The target is the MoaD/ThiS family protein from a Thermoprotei archaeon.

Target sequence: MKVNVYFYGVLKKFAGYSHIEVEVEENTSIKKLVRAVIKKINKADFAERFYDRNRDFVKPDIVVLINDKDINLLEGEKTIIKEGNKIVFIPSIHGG

Starting antibody Fv, numbered sequentially along VH and along VL: VH: EVQLVQSGAEVKKPGDSLKISCKGSGYTFTNALIGWVRQKPGKGLEWMGIINPYYSLTRYSPSSLGQVSISVDKSISTAYLQWSSLKASDTAMYYCARDSNDFPYIVSVDGLAYWGQGTLVTVSS VL: QSVLTQPPSVSAAPGQKVTISCSGSNSNWEREFISWYQQLPETAPKLLIYENKKRPSGIPDRFSGSKSGTSATLGITGLQTGDEADYYCGTYDDDLRIYVFGTGTKVTVL

The two are predicted to dock like this:
């Protein structure tokens, strides 16, 4: 299935894109999508800013929205993604 | 072609130290997680642990933590499994195995796609 | 304790179908991919199925995988004497950050 991923703030610069389309297996969690995103972007600087190796998820300062809802209002990092979902990553502290 | 070639069989006594090796080729060694799987005689597969060679980060199964050491030498594309003091219960076949991802920034295991030939370790008095 | 339970053995005649179940006790595994491994006698394991149902290159389509919740199934159709082996499921436990193999199933061709 395909999902749309959007980057805000400094994440756009590190990713080199404002958005991407990511193909993942059906019933994939947002946690697995994060792994797919860092594989698709495949840039050391992006991985360093975006991904927390200790959590195996995004940095704590990054807000994650699925169809405009914060995942903390859903099932957190275990939330299941559906085809056509709009996934948004927003760094809470960014320069400018 | 990805290949994992392990060191030869070992016959040891309880209390001996041992370090067995797994040399990877056909890929960039630091791009993929490599781990160790134990199979005691007549028993199933038991995952022991894994190392990310890019970050030199290890994770151990609860049963292996504090019992063995997993390490790498990046300069020769080689992973190691090491005991400071072997026990008779360490008698087993030991496989190294590489994760399917060829991508250095991940710490999770998707599936063990490539396997070494195995190293038989026999510990007897 | 996190265990992937498989039947100890299954058997069938050549040409028949067998299925092997893999059941997890940990609900966290509903979101995890299941892999299947084949271990022929006296050999290293080989990845047979990944991401619940995908086959690596060289694996014939008579091997199939499916998953529902924490339960997965490997199917083998057109059973051949060369399929006589031990079969293991496996998954990565994201909460514990460890890999777990199933208890294993011996397939016997009658």
């Amino acid at each position: 299935m395909k999902v749309n991923v959007y980057f805000y703030g400094v994440l756009k610069k590190f990713a080199g894109y404002s958005h991407i389309e990511v193909e993942v297996e059906e019933n994939t969690s947002i946690k697995k999508l994060v792994r797919a995103v860092i594989k698709k972007i495949n840039k050391a600087d992006f991985a360093e800013r975006f991904y927390d190796r200790n959590r195996d998820f995004v940095k704590p300062d990054i807000v994650v929205l699925i169809n405009d809802k914060d995942i903390n209002l859903l099932e957190g990092e275990k939330t299941i993604i559906k085809e056509g979902n709009k996934i948004v990553f927003i760094p809470s502290i960014h320069g400018g | 072609e990805v290949q994992l070639v392990q060191s030869g069989a070992e016959v040891k006594k309880p209390g001996d130290s041992l370090k067995i090796s797994c040399k990877g080729s056909g890929y960039t060694f630091t791009n993929a997680l490599i781990g160790w799987v134990r199979q005691k005689p007549g028993k199933g597969l038991e995952w022991m642990g894994i190392i990310n060679p890019y970050y030199s980060l290890t994770r151990y199964s609860p049963s292996s933590l504090g019992q063995v050491s997993i390490s790498v030498d990046k300069s020769i594309s080689t992973a190691y499994l090491q005991w400071s003091s072997l026990k008779a219960s360490d008698t087993a076949m030991y496989y190294c195995a590489r994760d399917s991802n060829d991508f250095p920034y991940i710490v999770s295991v998707d599936g063990l796609a490539y396997w070494g030939q195995g190293t038989l370790v026999t510990v007897s008095s | 304790q996190s265990v992937l339970t498989q039947p100890p053995s299954v058997s069938a005649a050549p040409g028949q179908k067998v299925t092997i179940s893999c059941s997890g006790s940990n609900s966290n595994w509903e979101r995890e991919f299941i892999s299947w491994y084949q271990q022929l006698p006296e050999t290293a394991p080989k990845l047979l199925i990944y991401e619940n149902k995908k086959r690596p290159s060289g694996i014939p389509d008579r091997f199939s995988g499916s998953k529902s919740g924490t339960s997965a199934t490997l199917g083998i159709t057109g059973l051949q004497t060369g399929d006589e082996a031990d079969y293991y499921c496996g998954t990565y436990d994201d909460d514990l950050r460890i890999y777990v193999f199933g208890t294993g199933t011996k397939v016997t061709v009658l």

All structures and outcomes here are computed, not measured, with each effect drawn from a comparison of modelled interfaces.

## Mutant 1

What happens when the starting design takes VH I106W, VH D110I and VL D95S?

Prediction: The effect is negative, so the start remains the working design. Originally, VH I106 rests against target R35 and K39, while VH D110 and VL D95 form salt bridges with target K39 and K78, respectively. The mutant cannot be placed reliably. Removing acids that face lysines, or crowding in a tryptophan, could each be responsible.

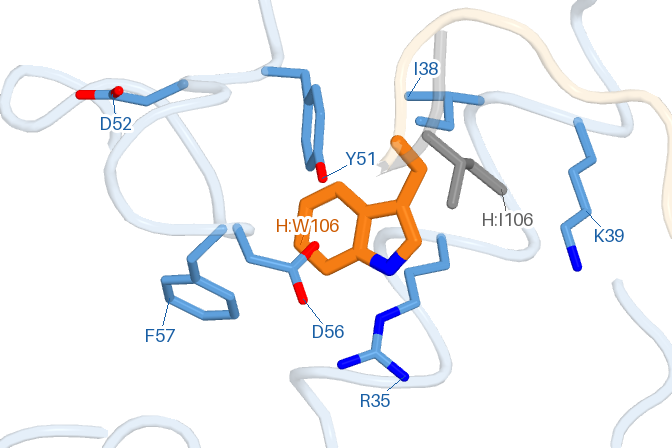
VH I106W overlaid on the earlier pose, with the old side chain gray, the new one orange, and target residues, including R35 and K39, blue. Each close-up shows one of several predicted models, with close polar atoms joined by dashes; the text follows the consensus of the predictions, so the two can differ.

## Mutant 2

How do VH L57R, F103Y and V107T fare together?

Prediction: They come out behind and are dropped. In the working design, VH L57 grazes target R53, VH F103 lies against target I38, K39 and N42, and VH V107 meets target D56. The new contacts are uncertain, though an arginine near target R53 may be repelled.

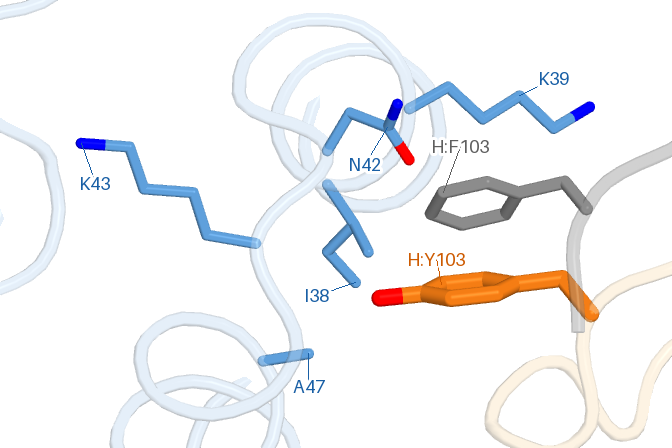
VH F103Y beside target I38, K39 and N42.

## Mutant 3

What does removing an aromatic ring with VL F33A do?

Prediction: The effect is positive, and the alanine joins the working design. The ring lay against target E25 and K32, whereas alanine only brushes K32. Meanwhile, VL R31 gains a backbone hydrogen bond to target K32, and VH Y105 reaches target K43. A smaller residue may let CDR-L1 settle against this charged surface.

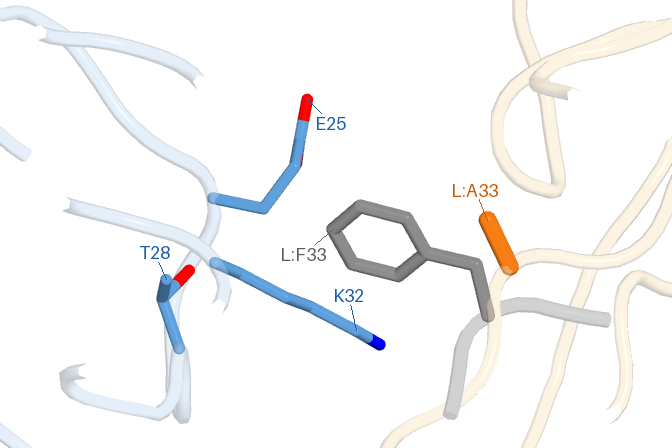
VL F33A with target E25, T28 and K32.

## Mutant 4

What follows from VH F103N and S108T in CDR-H3?

Prediction: This mutant is expected to bind better, and both substitutions stay. VH N103 gives up the ring's contact with target I38 but still meets K39 and hydrogen-bonds to N42. VH T108 keeps its contact with target R35 and adds D56. VH Y105 and I106 gain packing, although the salt bridges from VL E32 and K54 disappear. A small amide plausibly suits polar target N42, but neither substitution is tested alone.

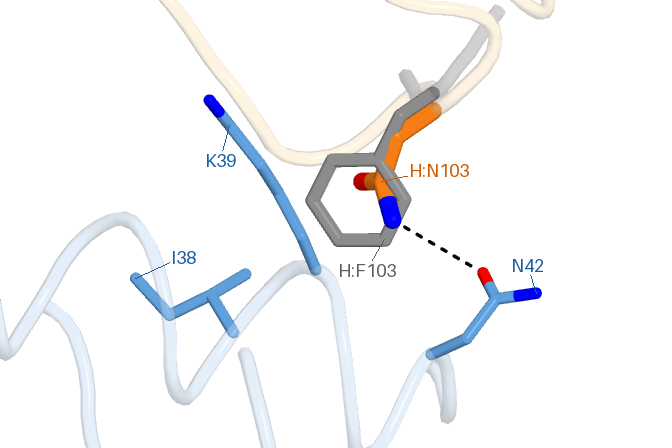
VH F103N against target I38, K39 and N42.

## Mutant 5

Where do VH P104S and VL K54D lead?

Prediction: The mutant falls far behind and is discarded. The old residues only skim the target, VH P104 at N42 and VL K54 at E25, and no dependable pose emerges afterward. Losing proline may loosen CDR-H3, and aspartate may repel target E25.

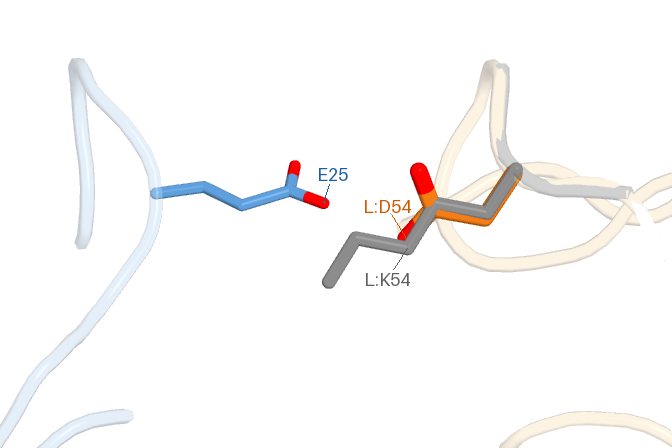
VL K54D near target E25, overlaid on the earlier pose.

## Mutant 6

What if VH L57E is combined with VL E30A and R31K?

Prediction: The combination comes out ahead and becomes the working design. VH L57 had no lasting contact, but glutamate forms a salt bridge with target R53, to which VH Y55 now also hydrogen-bonds. VL K31 trades arginine's contact with target I80 for a backbone hydrogen bond to target K32. VL position 30 has no stable contact either way. Charge pairing is an appealing explanation, though it is not isolated.

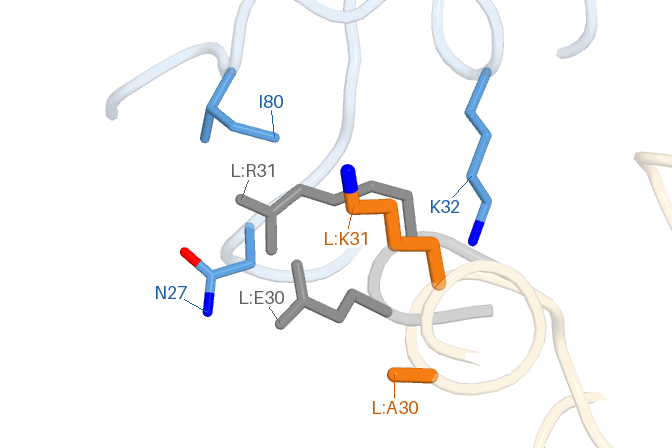
VL R31K and E30A with target N27, K32 and I80.

## Mutant 7

How does the interface respond to VH N101R?

Prediction: The effect is strongly negative, so asparagine stays. Both side chains barely reach target K39, but VH V107 loses its backbone hydrogen bond to target Y51. A long, positive side chain beside a lysine may disturb the loop.

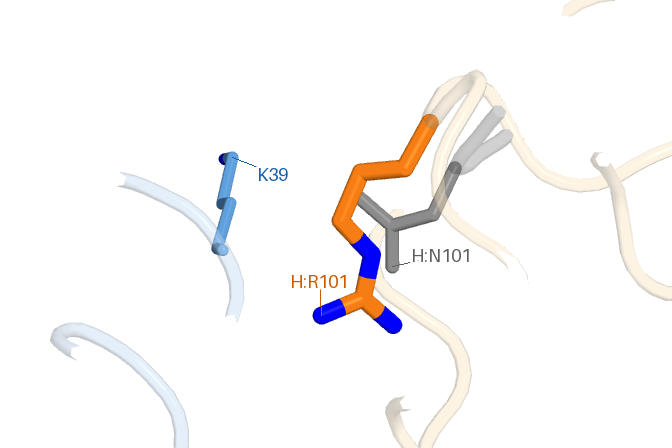
VH N101R next to target K39.

## Mutant 8

Does VL N52K change anything?

Prediction: The effect is about neutral, and the working design stands. Asparagine hydrogen-bonds to target E25, while lysine only grazes it, so opposite charges do not guarantee a salt bridge. The bond from VH V107 to target Y51 vanishes here too, suggesting that its loss alone does not explain mutant 7.

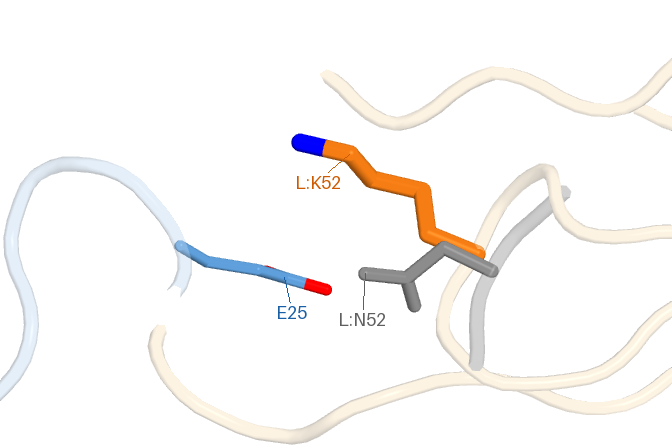
VL N52K next to target E25.

## Mutant 9

What comes of VH Y105A, VH D110E and VL K31E?

Prediction: Modelled binding is far worse, and none is kept. VH Y105 nestles among target I38, N42, K43, A44 and A47 and hydrogen-bonds to the A44 backbone, whereas alanine makes only glancing contacts. VH E110 preserves the salt bridge with target K39. VL E31 keeps the backbone bond to target K32 and adds a hydrogen bond to S29. The missing tyrosine is the likeliest cause, though the others may contribute.

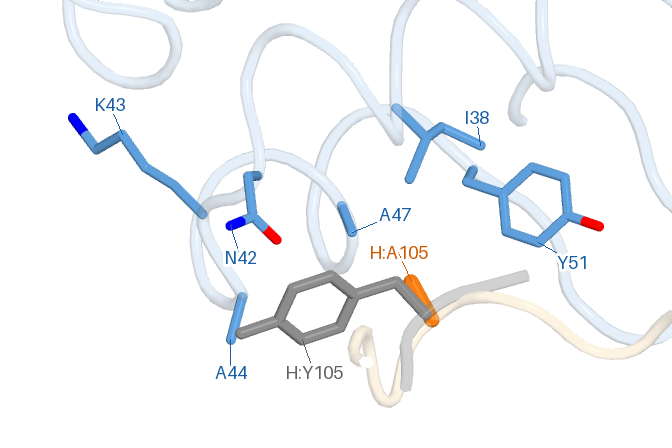
VH Y105A among target I38, N42, K43, A44, A47 and Y51.

## Mutant 10

What do the charge changes VH Y55K and VL R97E bring?

Prediction: The pair lands far behind and is set aside. VH Y55 lay against target R53 and hydrogen-bonded to it, while VL R97 bonded to the backbone of target R53 and N54. The mutant's placement is unresolved. Lysine may repel target R53, and glutamate cannot donate hydrogen bonds as arginine does.

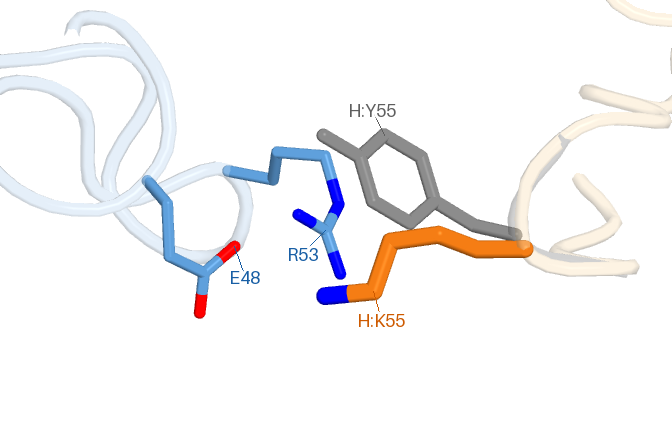
VH Y55K near target E48 and R53, overlaid on the earlier pose.

## Mutant 11

And if VL R97E comes with VH D102Y and VL Y92V?

Prediction: The effect is negative, leaving the working design unchanged. VL E97 abandons the target backbone for salt bridges with target K31 and R35, but sits near the like-charged D56. VH position 102 goes from grazing target N42 to a backbone hydrogen bond with it, and VL position 92 loses its faint contact with target R35. The pose shifts, and VH Y55 and Y105 lose their hydrogen bonds to target R53 and A44, respectively, which may outweigh the gains.

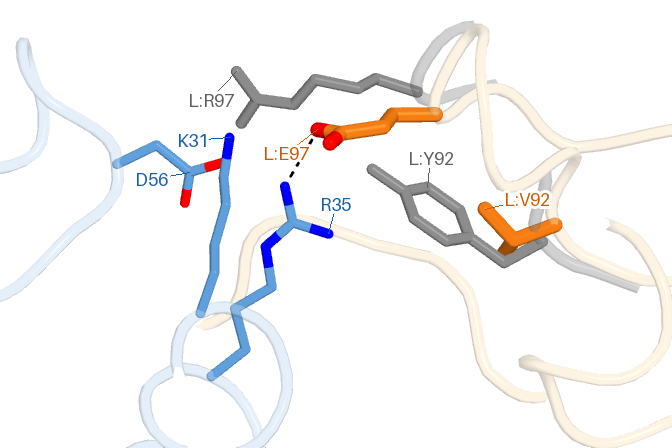
VL R97E and Y92V with target K31, R35 and D56, the old binder overlaid on the new pose.

## Mutant 12

What about VH L33W with VL R55L?

Prediction: The mutant comes out ahead, and both substitutions carry forward. Neither old residue contacts the target consistently. Afterward, VH W33 just reaches target R53, and VL L55 remains uninvolved. Elsewhere, VH D102 gains a backbone hydrogen bond to target N42 and VH N103 meets target I38, while VH Y55 loses its hydrogen bond. The substituted residues' own contacts do not explain the gain.

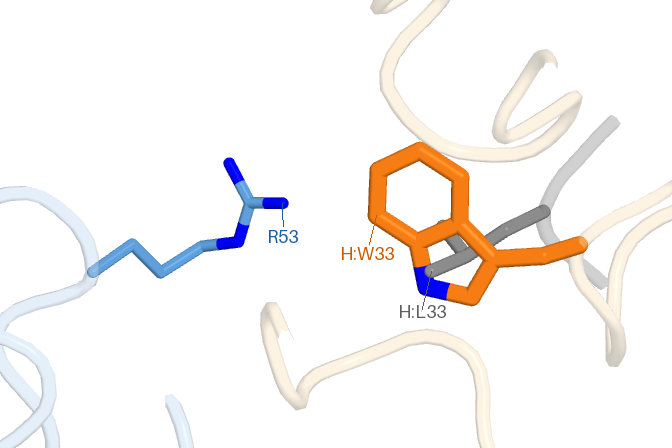
VH L33W beside target R53.

## Mutant 13

How do VH N52S, VH V107L and VL K31Y compare?

Prediction: They are expected to bind worse and are not retained. VH V107 fits against target Y51, R53 and D56, with a backbone hydrogen bond to Y51, but leucine keeps only R53. VH S52 loses asparagine's light touch on target R53, and VL Y31 swaps the backbone bond to target K32 for contact with K78 and I80. Leucine may be too long here, although the causes cannot be separated.

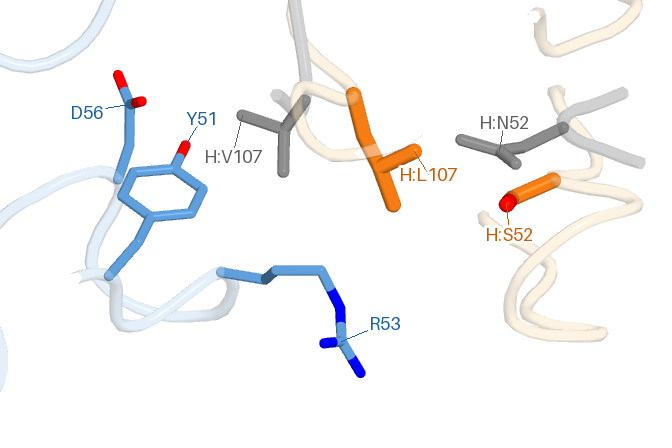
VH V107L and N52S with target Y51, R53 and D56.

## Mutant 14

What does a larger ring, VH Y55W, do?

Prediction: The effect is large and negative, so tyrosine remains. Either ring lies against target R53, but with tryptophan the pose moves. Despite new contacts elsewhere, VH N101 leaves target K39 and VH D102 loses its bond to target N42. The extra bulk may displace the binder.

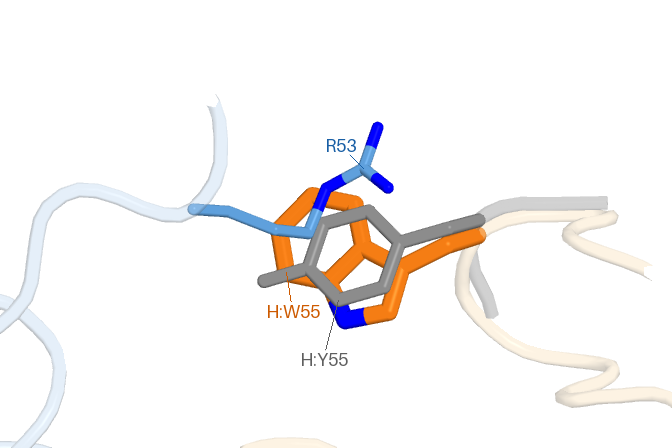
VH Y55W at target R53, the old binder overlaid on the new pose.

## Mutant 15

What happens when VH Y105R exchanges a ring for a charge?

Prediction: It comes out far behind and is not adopted. Arginine still touches target A47 and gains a salt bridge with E48, but loses tyrosine's hydrogen bonds and its contacts with N42, K43 and A44. VH D102 and N103 also lose contacts. As with alanine, the inference is that this site prefers a broad ring with a hydroxyl.

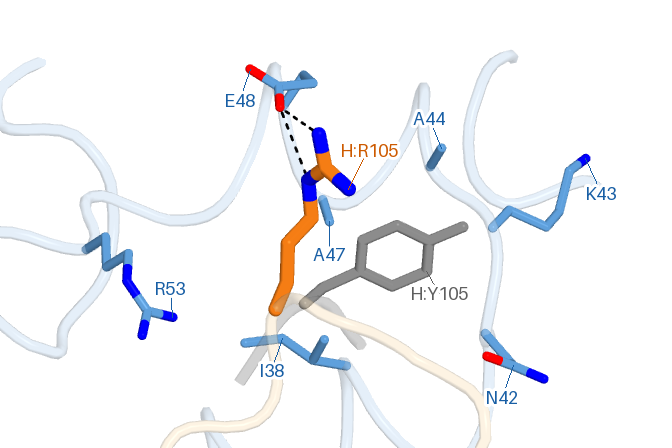
VH Y105R among target N42, K43, A44, A47 and E48.

## What the target wants

The best design is mutant 12, predicted to bind far better than the start, with a confidently modelled interface. It carries VH L33W, L57E, F103N and S108T, plus VL E30A, R31K, F33A and R55L.

Final sequence: VH: EVQLVQSGAEVKKPGDSLKISCKGSGYTFTNAWIGWVRQKPGKGLEWMGIINPYYSETRYSPSSLGQVSISVDKSISTAYLQWSSLKASDTAMYYCARDSNDNPYIVTVDGLAYWGQGTLVTVSS VL: QSVLTQPPSVSAAPGQKVTISCSGSNSNWAKEAISWYQQLPETAPKLLIYENKKLPSGIPDRFSGSKSGTSATLGITGLQTGDEADYYCGTYDDDLRIYVFGTGTKVTVL

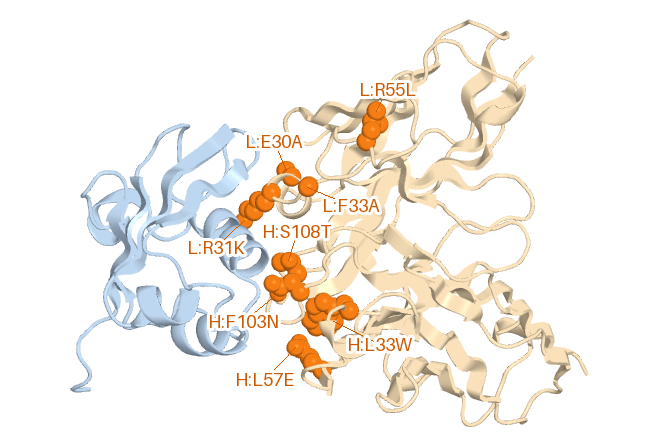
The final complex, with the target pale blue, the binder pale orange, and side chains that differ from the start as orange spheres.

The predictions favor an interface built around CDR-H3, with tyrosine at VH 105 against target N42, K43, A44 and A47. Less certainly, because they are tested only in combinations, they favor asparagine at VH 103 and compact, branched residues at VH 106 to 108.

Around that core, the favored design meets basic residues with acids: VH E57 with target R53, VH D110 with target K39, and VL E32 and D94 with target R35. It also keeps tyrosine at VH 55, a hydrogen-bond donor at VL 97 and a small residue at VL 33.

The predictions disfavor arginine at VH 101, tryptophan at VH 55, and new salt bridges that come at the cost of established packing and hydrogen bonds to the target's backbone.